# Shaping a Nanobody Interface Against a BetR Domain Protein

The target is a BetR domain protein from Eubacteriales, and the sequence used here may be a single domain of it. The site of interest combines a helical surface with neighboring loops, including both ends of the chain.

Target sequence: MNGLLLKSKITSEGMSIKDVIYKLKMQGIHISRTAFYRKMYGDSEFDRKEIMAIVNVLDLQDSDIMNIFFAEKVS

Starting nanobody (VHH): EVQLVESGGRLVRTGGSLRLSCAASGFTSSLSAMGWFRQAPGKEREVVAAILIRPGIATHASFVKGRFTISRDNAKNTVYLQMNSLKPEDTAVYYCAARDSLLASSAGLVDYWGQGTQVTVSS

Structure prediction before any mutation:
């Protein structure tokens, strides 16, 4: 996944990684800060429930999802 | 190495339907996403639809939403693009694309491209 784009989207929404983790917790998704960074930078992968919750927390559109997970080139 | 082979591109009339197929062969167990791009003459290639294989999320560009549907056969490494209500502006070469989790594509870049299949929509 493109972790830099994900972090950029989080920042553009006025949130920190800590804020995102808190909002995920409110949706029943428990992930440590360390695990979140490892998944964001590709050391492991978010599971289905985690991805769906991230999409929901950040209100990602299909274009955002494709740019983060399926880009032709870095822009 | 992975190879992607598209099929199904042809001439259809406005309002018609068409289904594209893309078969992936080779070392496919680490593929993390598959999808479709298109390129019309004189335009940049653009993403049309993608499936994130893990976790199985299908996404579509806004200009095709409600008309095109991407799907995947879980038993085969094959993705489909069902194209309905076709318009002349859908005329393009359609490319299958895939992302491999084992390659240094941590930026979410496409790692493999098919050769493309021509779709032409006449009025």
């Amino acid at each position: 996944m493109n972790g830099l784009l994900l972090k950029s989207k989080i920042t553009s929404e006025g949130m920190s990684i800590k804020d995102v983790i808190y909002k995920l917790k409110m949706q029943g998704i428990h992930i440590s800060r360390t695990a979140f960074y490892r998944k964001m930078y590709g050391d492991s992968e978010f599971d289905r429930k985690e991805i769906m919750a991230i999409v929901n927390v950040l209100d990602l559109q299909d274009s955002d999802i494709m740019n983060i997970f399926f880009a032709e080139k870095v822009s | 190495e992975v190879q992607l082979v598209e099929s199904g591109g042809r001439l259809v009339r406005t309002g018609g339907s068409l289904r594209l197929s893309c078969a992936a062969s080779g070392f496919t167990s680490s593929l993390s996403a598959m999808g479709w791009f298109r390129q019309a003459p004189g335009k940049e290639r653009e993403v049309v639809a993608a499936i994130l294989i893990r976790p199985g999320i299908a996404t579509h560009a806004s200009f095709v939403k409600g008309r095109f549907t991407i799907s995947r056969d879980n038993a085969k490494n094959t993705v489909y693009l069902q194209m309905n209500s076709l318009k002349p502006e859908d005329t393009a070469v359609y490319y299958c694309a895939a992302r491999d989790s084992l390659l240094a594509s941590s930026a979410g870049l496409v790692d493999y491209w098919g050769q493309g299949t021509q779709v032409t929509v006449s009025s």

All structures and effects on binding described here are computed rather than measured. Residues are numbered sequentially along each chain, not by an antibody scheme. Each step alters the binding loops (CDRs) of the current lead, the best design so far, and substitutions carry forward only if the variant improves on it. The starting nanobody has no reliably modelled position on the target.

## Step 1: Arg54Asp, Ile57Val, Ser106Thr and Val110Leu

These substitutions alter CDR2 and CDR3 residues whose contacts cannot be assigned. As a result of them, predicted affinity decreases. The variant also lacks a dependable pose, so contacts cannot explain the loss. The starting design remains the lead.

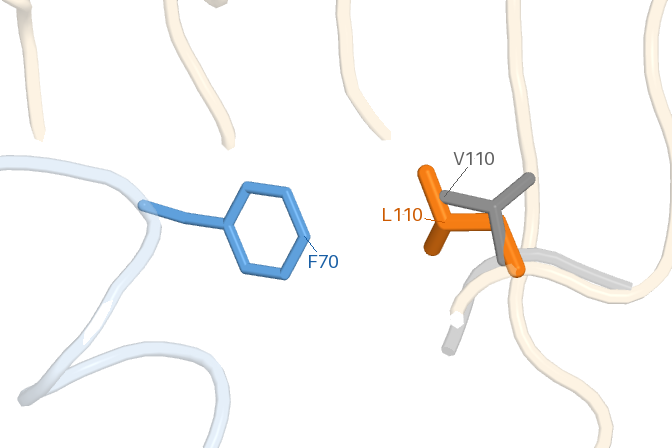
Val110Leu near target Phe70, with the old binder laid onto the new pose; in close-ups the old side chain is gray, the new one orange and target residues blue. These views use one predicted model apiece and draw its polar contacts as dashes; only those that persist from model to model count as bonds in the text.

## Step 2: Pro55Gln, Ser105Ala, Ser106Asp and Leu109Ala

Pro55 lies in CDR2 and the others in CDR3, again without assignable contacts. Once these substitutions are in the sequence, affinity is predicted to be far higher, and all four are kept.

The nanobody now takes a defined position. Gln55 hydrogen-bonds to the backbone of target Phe46, rests against target Asp47, Arg48 and Ile51, and bonds to Arg48 through its own backbone. The new CDR3 residues make no consistent contact. Glutamine offers hydrogen-bond donors that proline lacks, a plausible contribution, although its effect is not isolated.

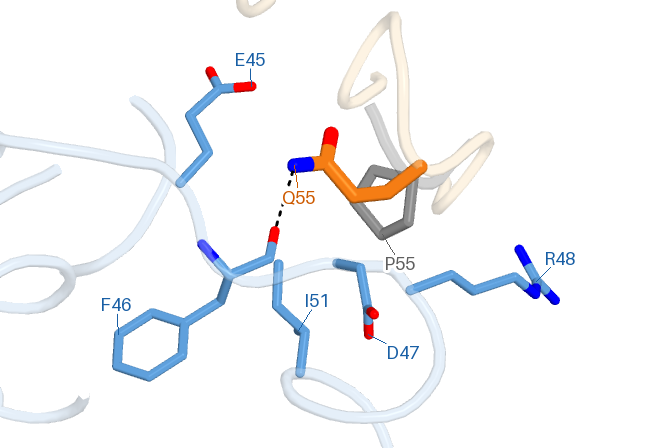
Pro55Gln with target Glu45, Phe46, Asp47, Arg48 and Ile51.

## Step 3: Arg54Asn, Ile57Glu, Gly108Tyr and Val110Ile

In CDR2, Arg54 forms a salt bridge with target Glu45, and Ile57 lies against target Arg48, Ile51 and Met52. In CDR3, Gly108 shares a backbone hydrogen bond with target Glu72, and Val110 grazes target Ala71. With the substitutions in place, the binder is predicted to fall far short of the current lead. No reliable pose remains, perhaps because a charge pair is removed and a carboxylate meets a largely nonpolar patch.

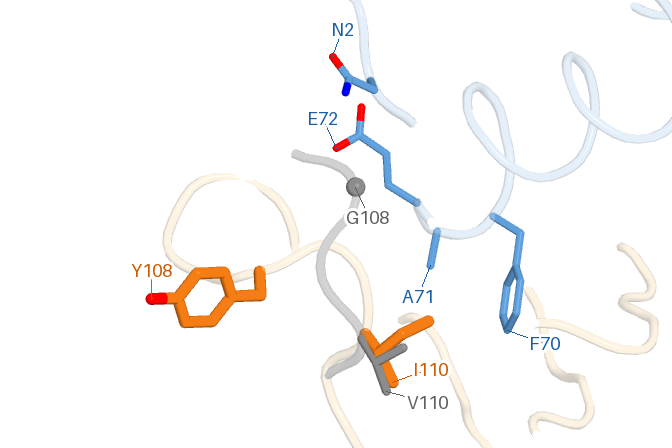
Gly108Tyr and Val110Ile, laid onto the earlier pose, with target Asn2, Phe70, Ala71 and Glu72.

## Step 4: Ala97Asn, Arg99Ile and Ser101His

In CDR3, Ala97 brushes target Phe70, Arg99 packs against that residue and bonds to its backbone, and Ser101 lightly touches target Glu45. For this variant, predicted affinity falls sharply relative to the current lead. Its position becomes uncertain. Polar asparagine may sit poorly beside the aromatic ring, and isoleucine cannot supply a side-chain hydrogen bond.

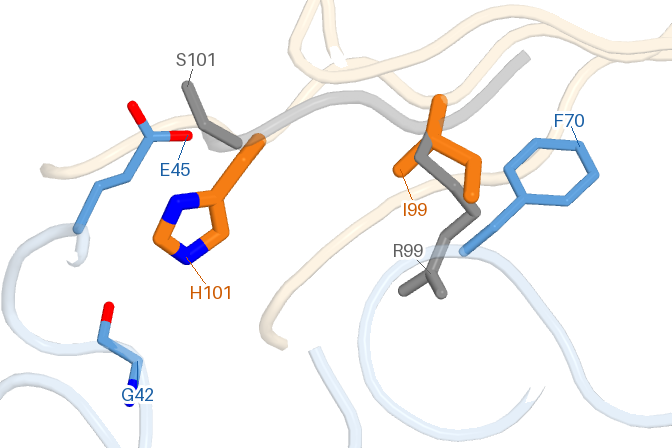
Arg99Ile and Ser101His, laid onto the earlier pose, with target Gly42, Glu45 and Phe70.

## Step 5: Ile53Thr, Gln55Ser and Leu103Val

Binder Ile53 and Leu103 have no regular partners, whereas Gln55 engages target Phe46 through Arg48 and Ile51. If these substitutions are made, binding is expected to be much poorer. The variant has no settled pose, possibly because serine is too short to reproduce glutamine's bonding and packing.

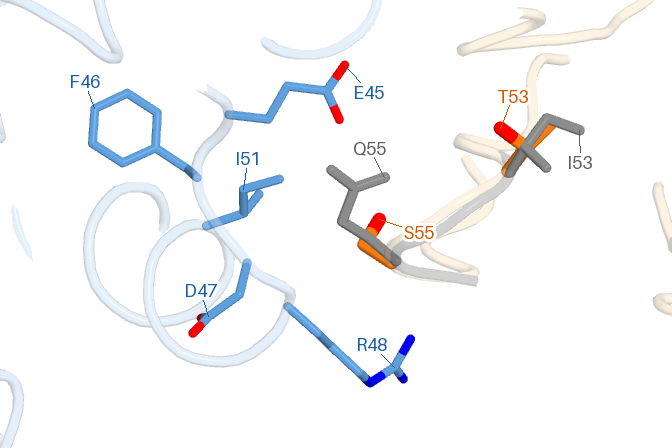
Gln55Ser and Ile53Thr with target Glu45 through Arg48 and Ile51.

## Step 6: Leu102Lys, Leu103Val and Ala107Gly

Of these CDR3 residues, only Ala107 has a consistent partner, target Asn2. As a result of the substitutions, predicted affinity increases, and all three enter the lead.

Lys102 and Val103 make no lasting contact, while Gly107 skims target Met1, Asn2, Ile68 and Ala71. Binder framework residues Phe37 and Arg45 now pack against target Glu72, with Arg45 adding a salt bridge. Meanwhile, binder Lys65 loses its salt bridge to target Asp62, and binder Arg99 releases target Phe70. An adjustment of CDR3 may let the framework engage the target's tail, outweighing those losses.

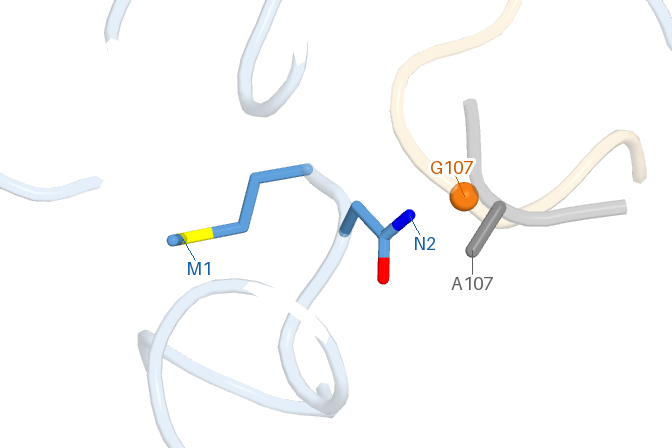
Ala107Gly with target Met1 and Asn2.

## Step 7: Gly56Tyr and Gly107Tyr

Gly56 in CDR2 bonds through its backbone to target Arg48, and Gly107 in CDR3 skims target Met1, Asn2, Ile68 and Ala71. Once both tyrosines are in the sequence, affinity is predicted to be higher, and this variant becomes the current lead.

Tyr56 keeps the backbone bond, and Tyr107 only grazes target Met1, Asn2 and Ile68. These contacts do not explain the gain, although replacing glycines may make the loops less flexible.

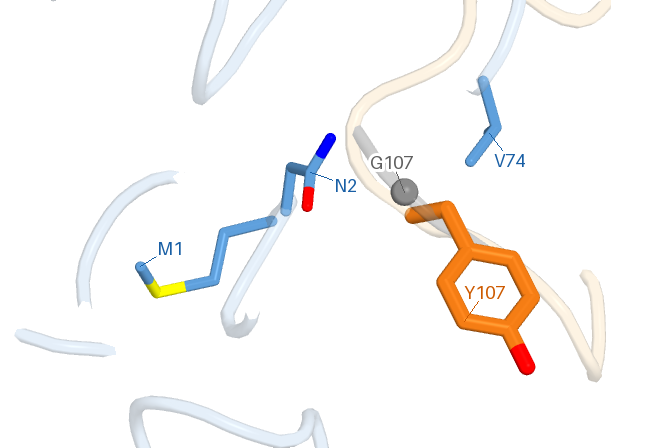
Gly107Tyr with target Met1, Asn2 and Val74.

## Step 8: Arg54Tyr, Ile57Arg and Gly108Glu

Arg54 pairs with target Glu45, and Ile57 covers target Arg48, Ile51 and Met52. Gly108 now bonds backbone to backbone with target Phe70 and Ala71. With the substitutions in place, the binder is predicted to underperform the current lead by a wide margin. It cannot be placed reliably. Plausible causes include the missing salt bridge, repulsion between Arg57 and target Arg48, and crowding at binder position 108.

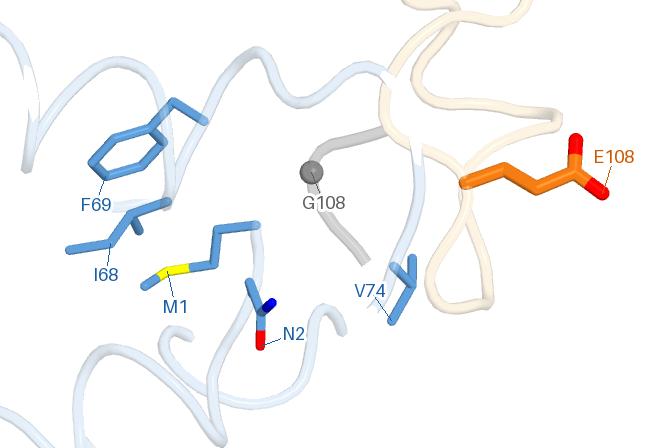
Gly108Glu, laid onto the earlier pose, with target Met1, Asn2, Ile68, Phe69 and Val74.

## Step 9: Gly35Trp, Ala97Met and Ala98Val

Ala97 in CDR3 packs against target Phe70, which its neighbor Ala98 and Gly35 in CDR1 touch lightly. For this variant, predicted affinity falls steeply.

Trp35 meets target Met66 and Phe70, but the binder shifts, leaving Met97 and Val98 without steady contact. Binder Leu52 and Thr59 pick up target Phe70, while framework Phe37 loses its packing and framework Arg45 its salt bridge. The added bulk probably fills space that the target's ring needs.

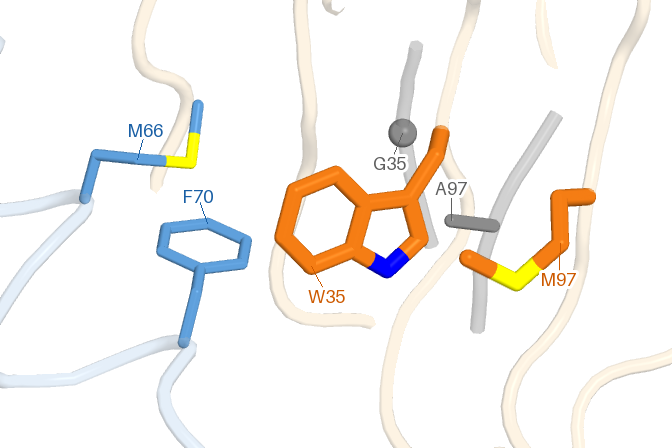
Gly35Trp and Ala97Met with target Met66 and Phe70.

## Step 10: Tyr107Gly and Ala109Leu

Both substitutions restore earlier CDR3 residues. Tyr107 grazes target Met1, Asn2 and Ile68, and Ala109 brushes target Ala71. If they are made, binding is expected to be much poorer.

Gly107 lightly touches target Asn2 and Glu72, and Leu109 target Ala71 and Val74. Between them, Gly108 loses its backbone bonds to target Phe70 and Ala71. Since an earlier lead carries Gly107, the larger leucine may be what disturbs this pairing.

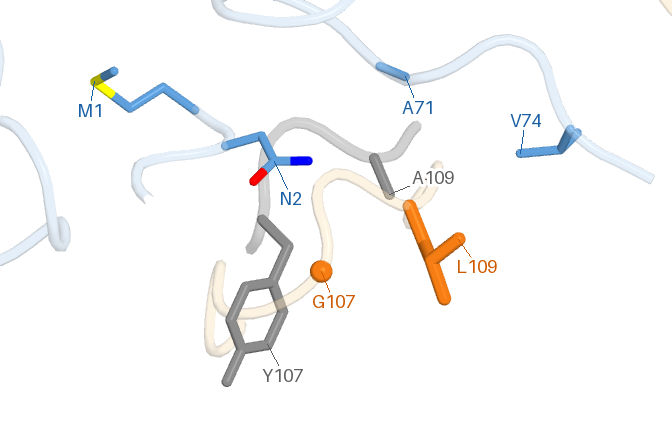
Ala109Leu and Tyr107Gly with target Met1, Asn2, Ala71 and Val74.

## Step 11: Ala33Asn, Tyr56Phe, Arg99Leu and Asp106Glu

Ala33 in CDR1 rests on target Phe70, and the Tyr56 backbone bonds to target Arg48. Arg99 now packs against target Phe69 and bonds to its backbone, while Asp106 bonds to the backbone of target Met1. As a result of the substitutions, predicted affinity decreases greatly. No clear pose emerges. Leucine cannot replace arginine's hydrogen bond, and Asn33 may crowd target Phe70.

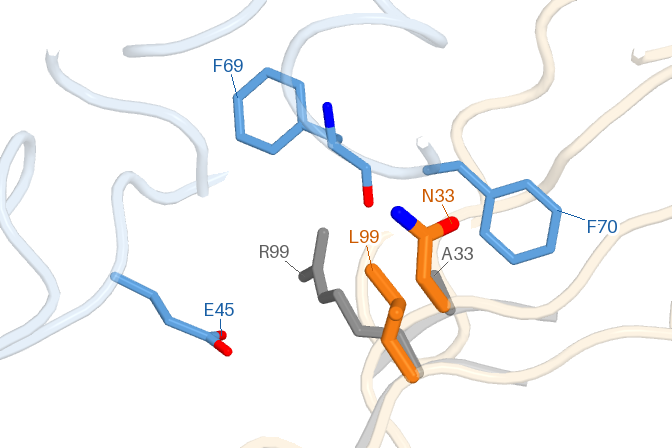
Arg99Leu and Ala33Asn, laid onto the earlier pose, with target Glu45, Phe69 and Phe70.

## Step 12: Ser32Leu, Asp106Lys and Tyr107Phe

Ser32 in CDR1 brushes target Glu45, Asp106 bonds to target Met1, and Tyr107 skims target Met1, Asn2 and Ile68. Once these substitutions are in the sequence, affinity is predicted to be far lower.

Leu32 packs against target Glu45, and Phe107 against target Asn2 and Leu4, but Lys106 has no steady partner and the framework lets go of target Glu72. The new packing apparently cannot offset the lost interactions.

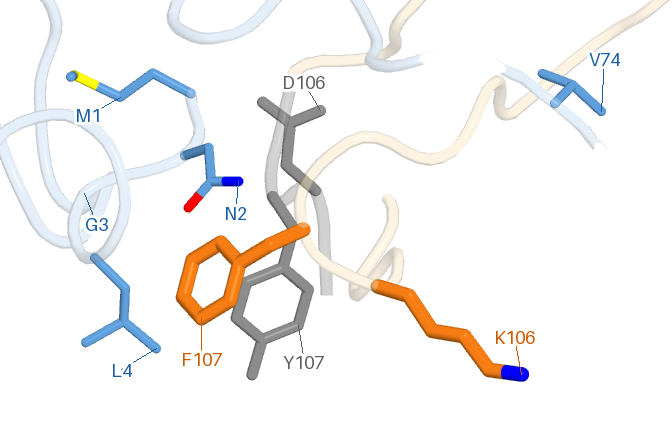
Tyr107Phe and Asp106Lys with target Met1 through Leu4 and Val74.

## Step 13: Leu52Thr, Gln55Tyr, Arg99Asn and Gly108Lys

Leu52 in CDR2 and Arg99 both contact target Phe69. Gln55 hydrogen-bonds to target Glu45, Phe46 and Arg48, and Gly108 to target Phe70 and Ala71. With the substitutions in place, the binder is predicted to trail far behind the current lead. Its pose is unresolved, probably because CDR2 and CDR3 anchors are altered together.

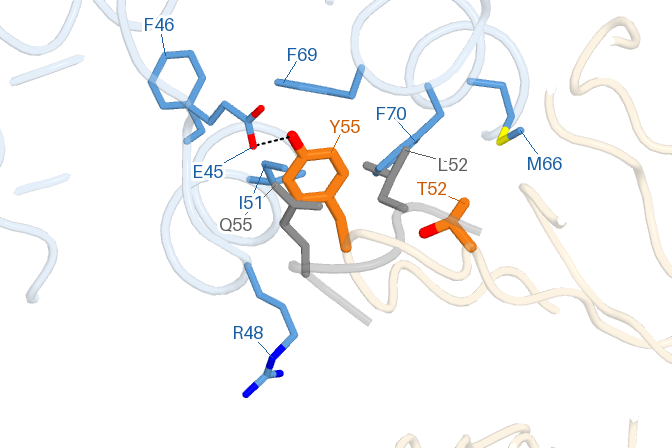
Gln55Tyr and Leu52Thr with target Glu45, Phe46, Arg48, Ile51, Met66, Phe69 and Phe70.

## Step 14: Ala33Glu, Ala97Ile and Tyr107Ala

Both alanines lie against target Phe70, while Tyr107 skims the target's N-terminus and Ile68. For this variant, predicted affinity falls far below that of the current lead.

In a shifted pose, Glu33 contacts target Phe70 and bonds to the backbone of target Ala71, Ile97 disengages, and Ala107 grazes target Met1 and Lys73. Framework Phe37 and Arg45 lose their packing and salt bridge, respectively. As in step 9, larger residues seem to displace the target's ring.

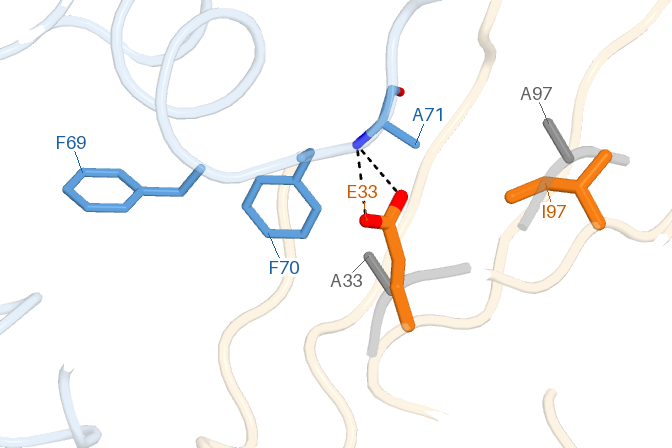
Ala33Glu and Ala97Ile with target Phe69, Phe70 and Ala71.

## Step 15: Gln55His and Thr59Lys

In CDR2, Gln55 holds the target segment from Glu45 to Arg48, and Thr59 sits against target Asp62, Ile65 and Met66. If both substitutions are made, binding is expected to be much poorer. The variant has no dependable placement. Histidine may miss glutamine's bonding geometry, and lysine may be too long despite the nearby negative charge.

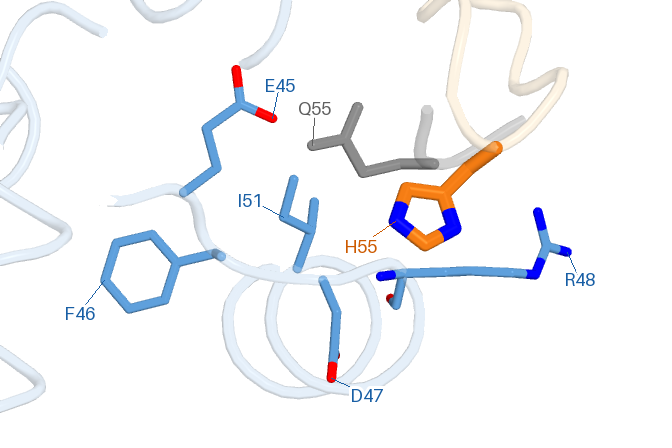
Gln55His, laid onto the earlier pose, with target Glu45 through Arg48 and Ile51.

## Step 16: Ile57Leu, Ala98Gly, Arg99Asn and Val110Trp

Ile57 covers target Arg48, Ile51 and Met52, Ala98 brushes target Phe70, and Arg99 holds target Phe69. Val110 packs against target Phe70 and shares a backbone bond with target Ala71. As a result of the substitutions, predicted affinity decreases sharply.

The binder moves: Leu57, Asn99 and Trp110 all contact target Phe70, while Gly98 has no steady partner. The backbone bond at position 110 and the framework salt bridge to target Glu72 disappear. Tryptophan's bulk may force the rearrangement.

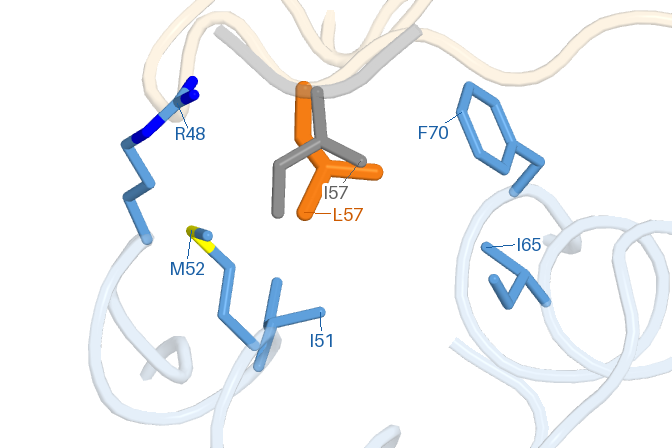
Ile57Leu with target Arg48, Ile51, Met52, Ile65 and Phe70.

## Step 17: Gly35Val and Thr59Tyr

Gly35 just reaches target Phe70, and Thr59 rests on target Asp62, Ile65 and Met66. Once both substitutions are in the sequence, affinity is predicted to be far lower.

Tyr59 contacts target Asp62, Met66 and Phe70 in an altered pose, while binder Ala33, Val35 and Phe37 no longer hold that ring. Either enlargement could push target Phe70 from its seat.

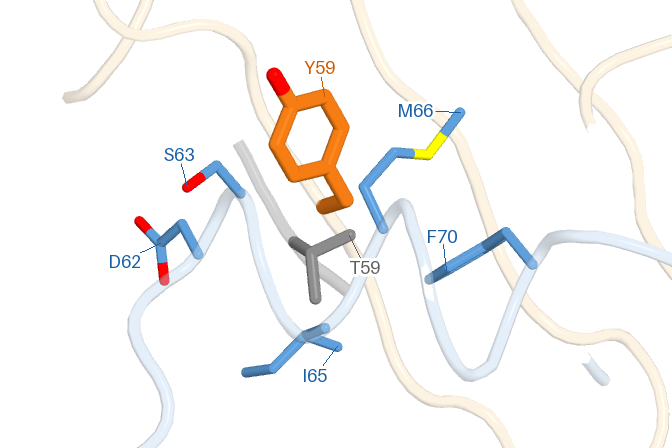
Thr59Tyr with target Asp62, Ser63, Ile65, Met66 and Phe70.

## Step 18: Thr59Gln and Tyr107Phe

Thr59 lies on the target helix bearing Asp62, Ile65 and Met66, and Tyr107 lightly touches target Met1, Asn2 and Ile68. With both substitutions in place, the binder is predicted to underperform the current lead severely. No reliable pose is found. A tight fit at binder position 59 would agree with steps 15 and 17, but Phe107 also accompanies the decline in step 12, so either may contribute.

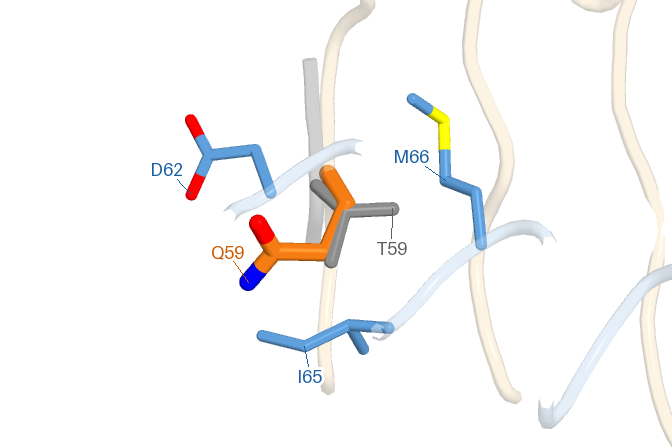
Thr59Gln with target Asp62, Ile65 and Met66.

## Step 19: Met34Ile, Gln55Asp and Val110Tyr

Met34 in CDR1 grazes target Phe70, Gln55 bonds to target Glu45, Phe46 and Arg48, and Val110 engages target Phe70 and Ala71. For this variant, predicted affinity falls steeply. Its position is undefined. Aspartate may be repelled by target Glu45 and Asp47, and tyrosine may crowd target Phe70.

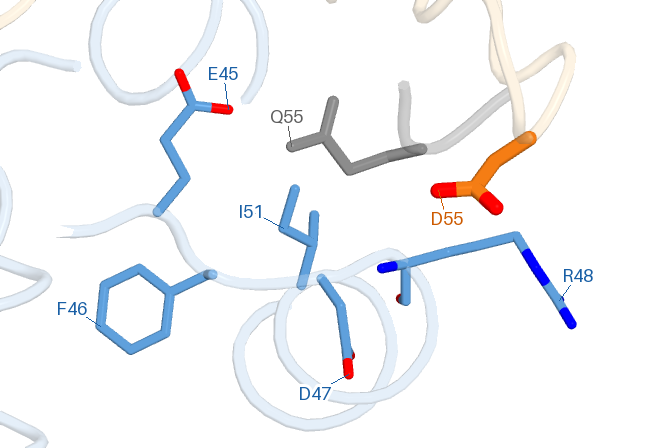
Gln55Asp with target Glu45 through Arg48 and Ile51.

## The final design

The best design is the lead from step 7, predicted to bind far better than the start and with a confidently modelled interface. It carries Pro55Gln, Gly56Tyr, Leu102Lys, Leu103Val, Ser105Ala, Ser106Asp, Ala107Tyr (by way of glycine) and Leu109Ala.

Final sequence: EVQLVESGGRLVRTGGSLRLSCAASGFTSSLSAMGWFRQAPGKEREVVAAILIRQYIATHASFVKGRFTISRDNAKNTVYLQMNSLKPEDTAVYYCAARDSKVAADYGAVDYWGQGTQVTVSS

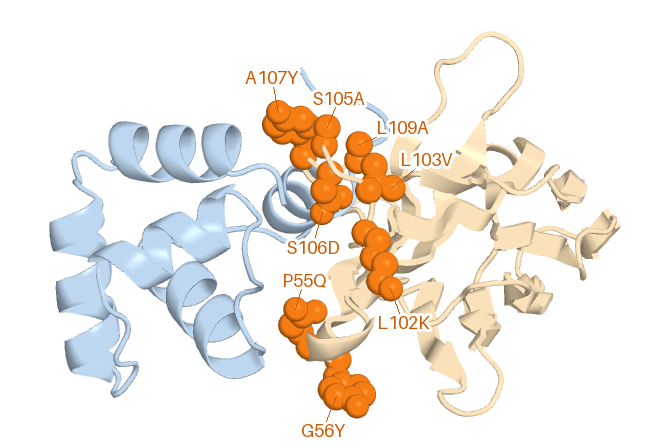
The final complex, with the target pale blue, the binder pale orange and side chains that differ from the start as orange spheres.

## What this target wants from a binder

Every step combines substitutions, so preferences at individual positions are inferences.

Around target Phe70, the predictions favor a roomy nonpolar pocket. The binder builds it from small residues at Ala33, Gly35, Ala50 and Ala97, together with Phe37, Val47 and Val110.

In CDR2, they favor a positive Arg54 opposite target Glu45, and the long neutral amide of Gln55 for bonding to target Glu45 and Phe46. Aliphatic Leu52 suits target Phe69, Ile57 suits target Ile51 and Met52, and compact Thr59 fits against target Asp62, Ile65 and Met66.

In CDR3, they favor hydrogen bonds to the target's backbone: Arg99 to Phe69, Asp106 to Met1, and the main chain of Gly108 and Val110 to the Phe70–Ala71 segment. Tyrosine at 107 and a small residue at 109 are the preferred neighbors. In the final model, framework Arg45 and Lys65 supply salt bridges to target Glu72 and Asp62, respectively.

The predictions disfavor bulk around target Phe70, charge at binder position 57, longer side chains at 59, and replacement of binder Arg54, Gln55, Arg99 or Gly108. New packing is not predicted to repay the loss of the framework's hold on target Phe70 and Glu72.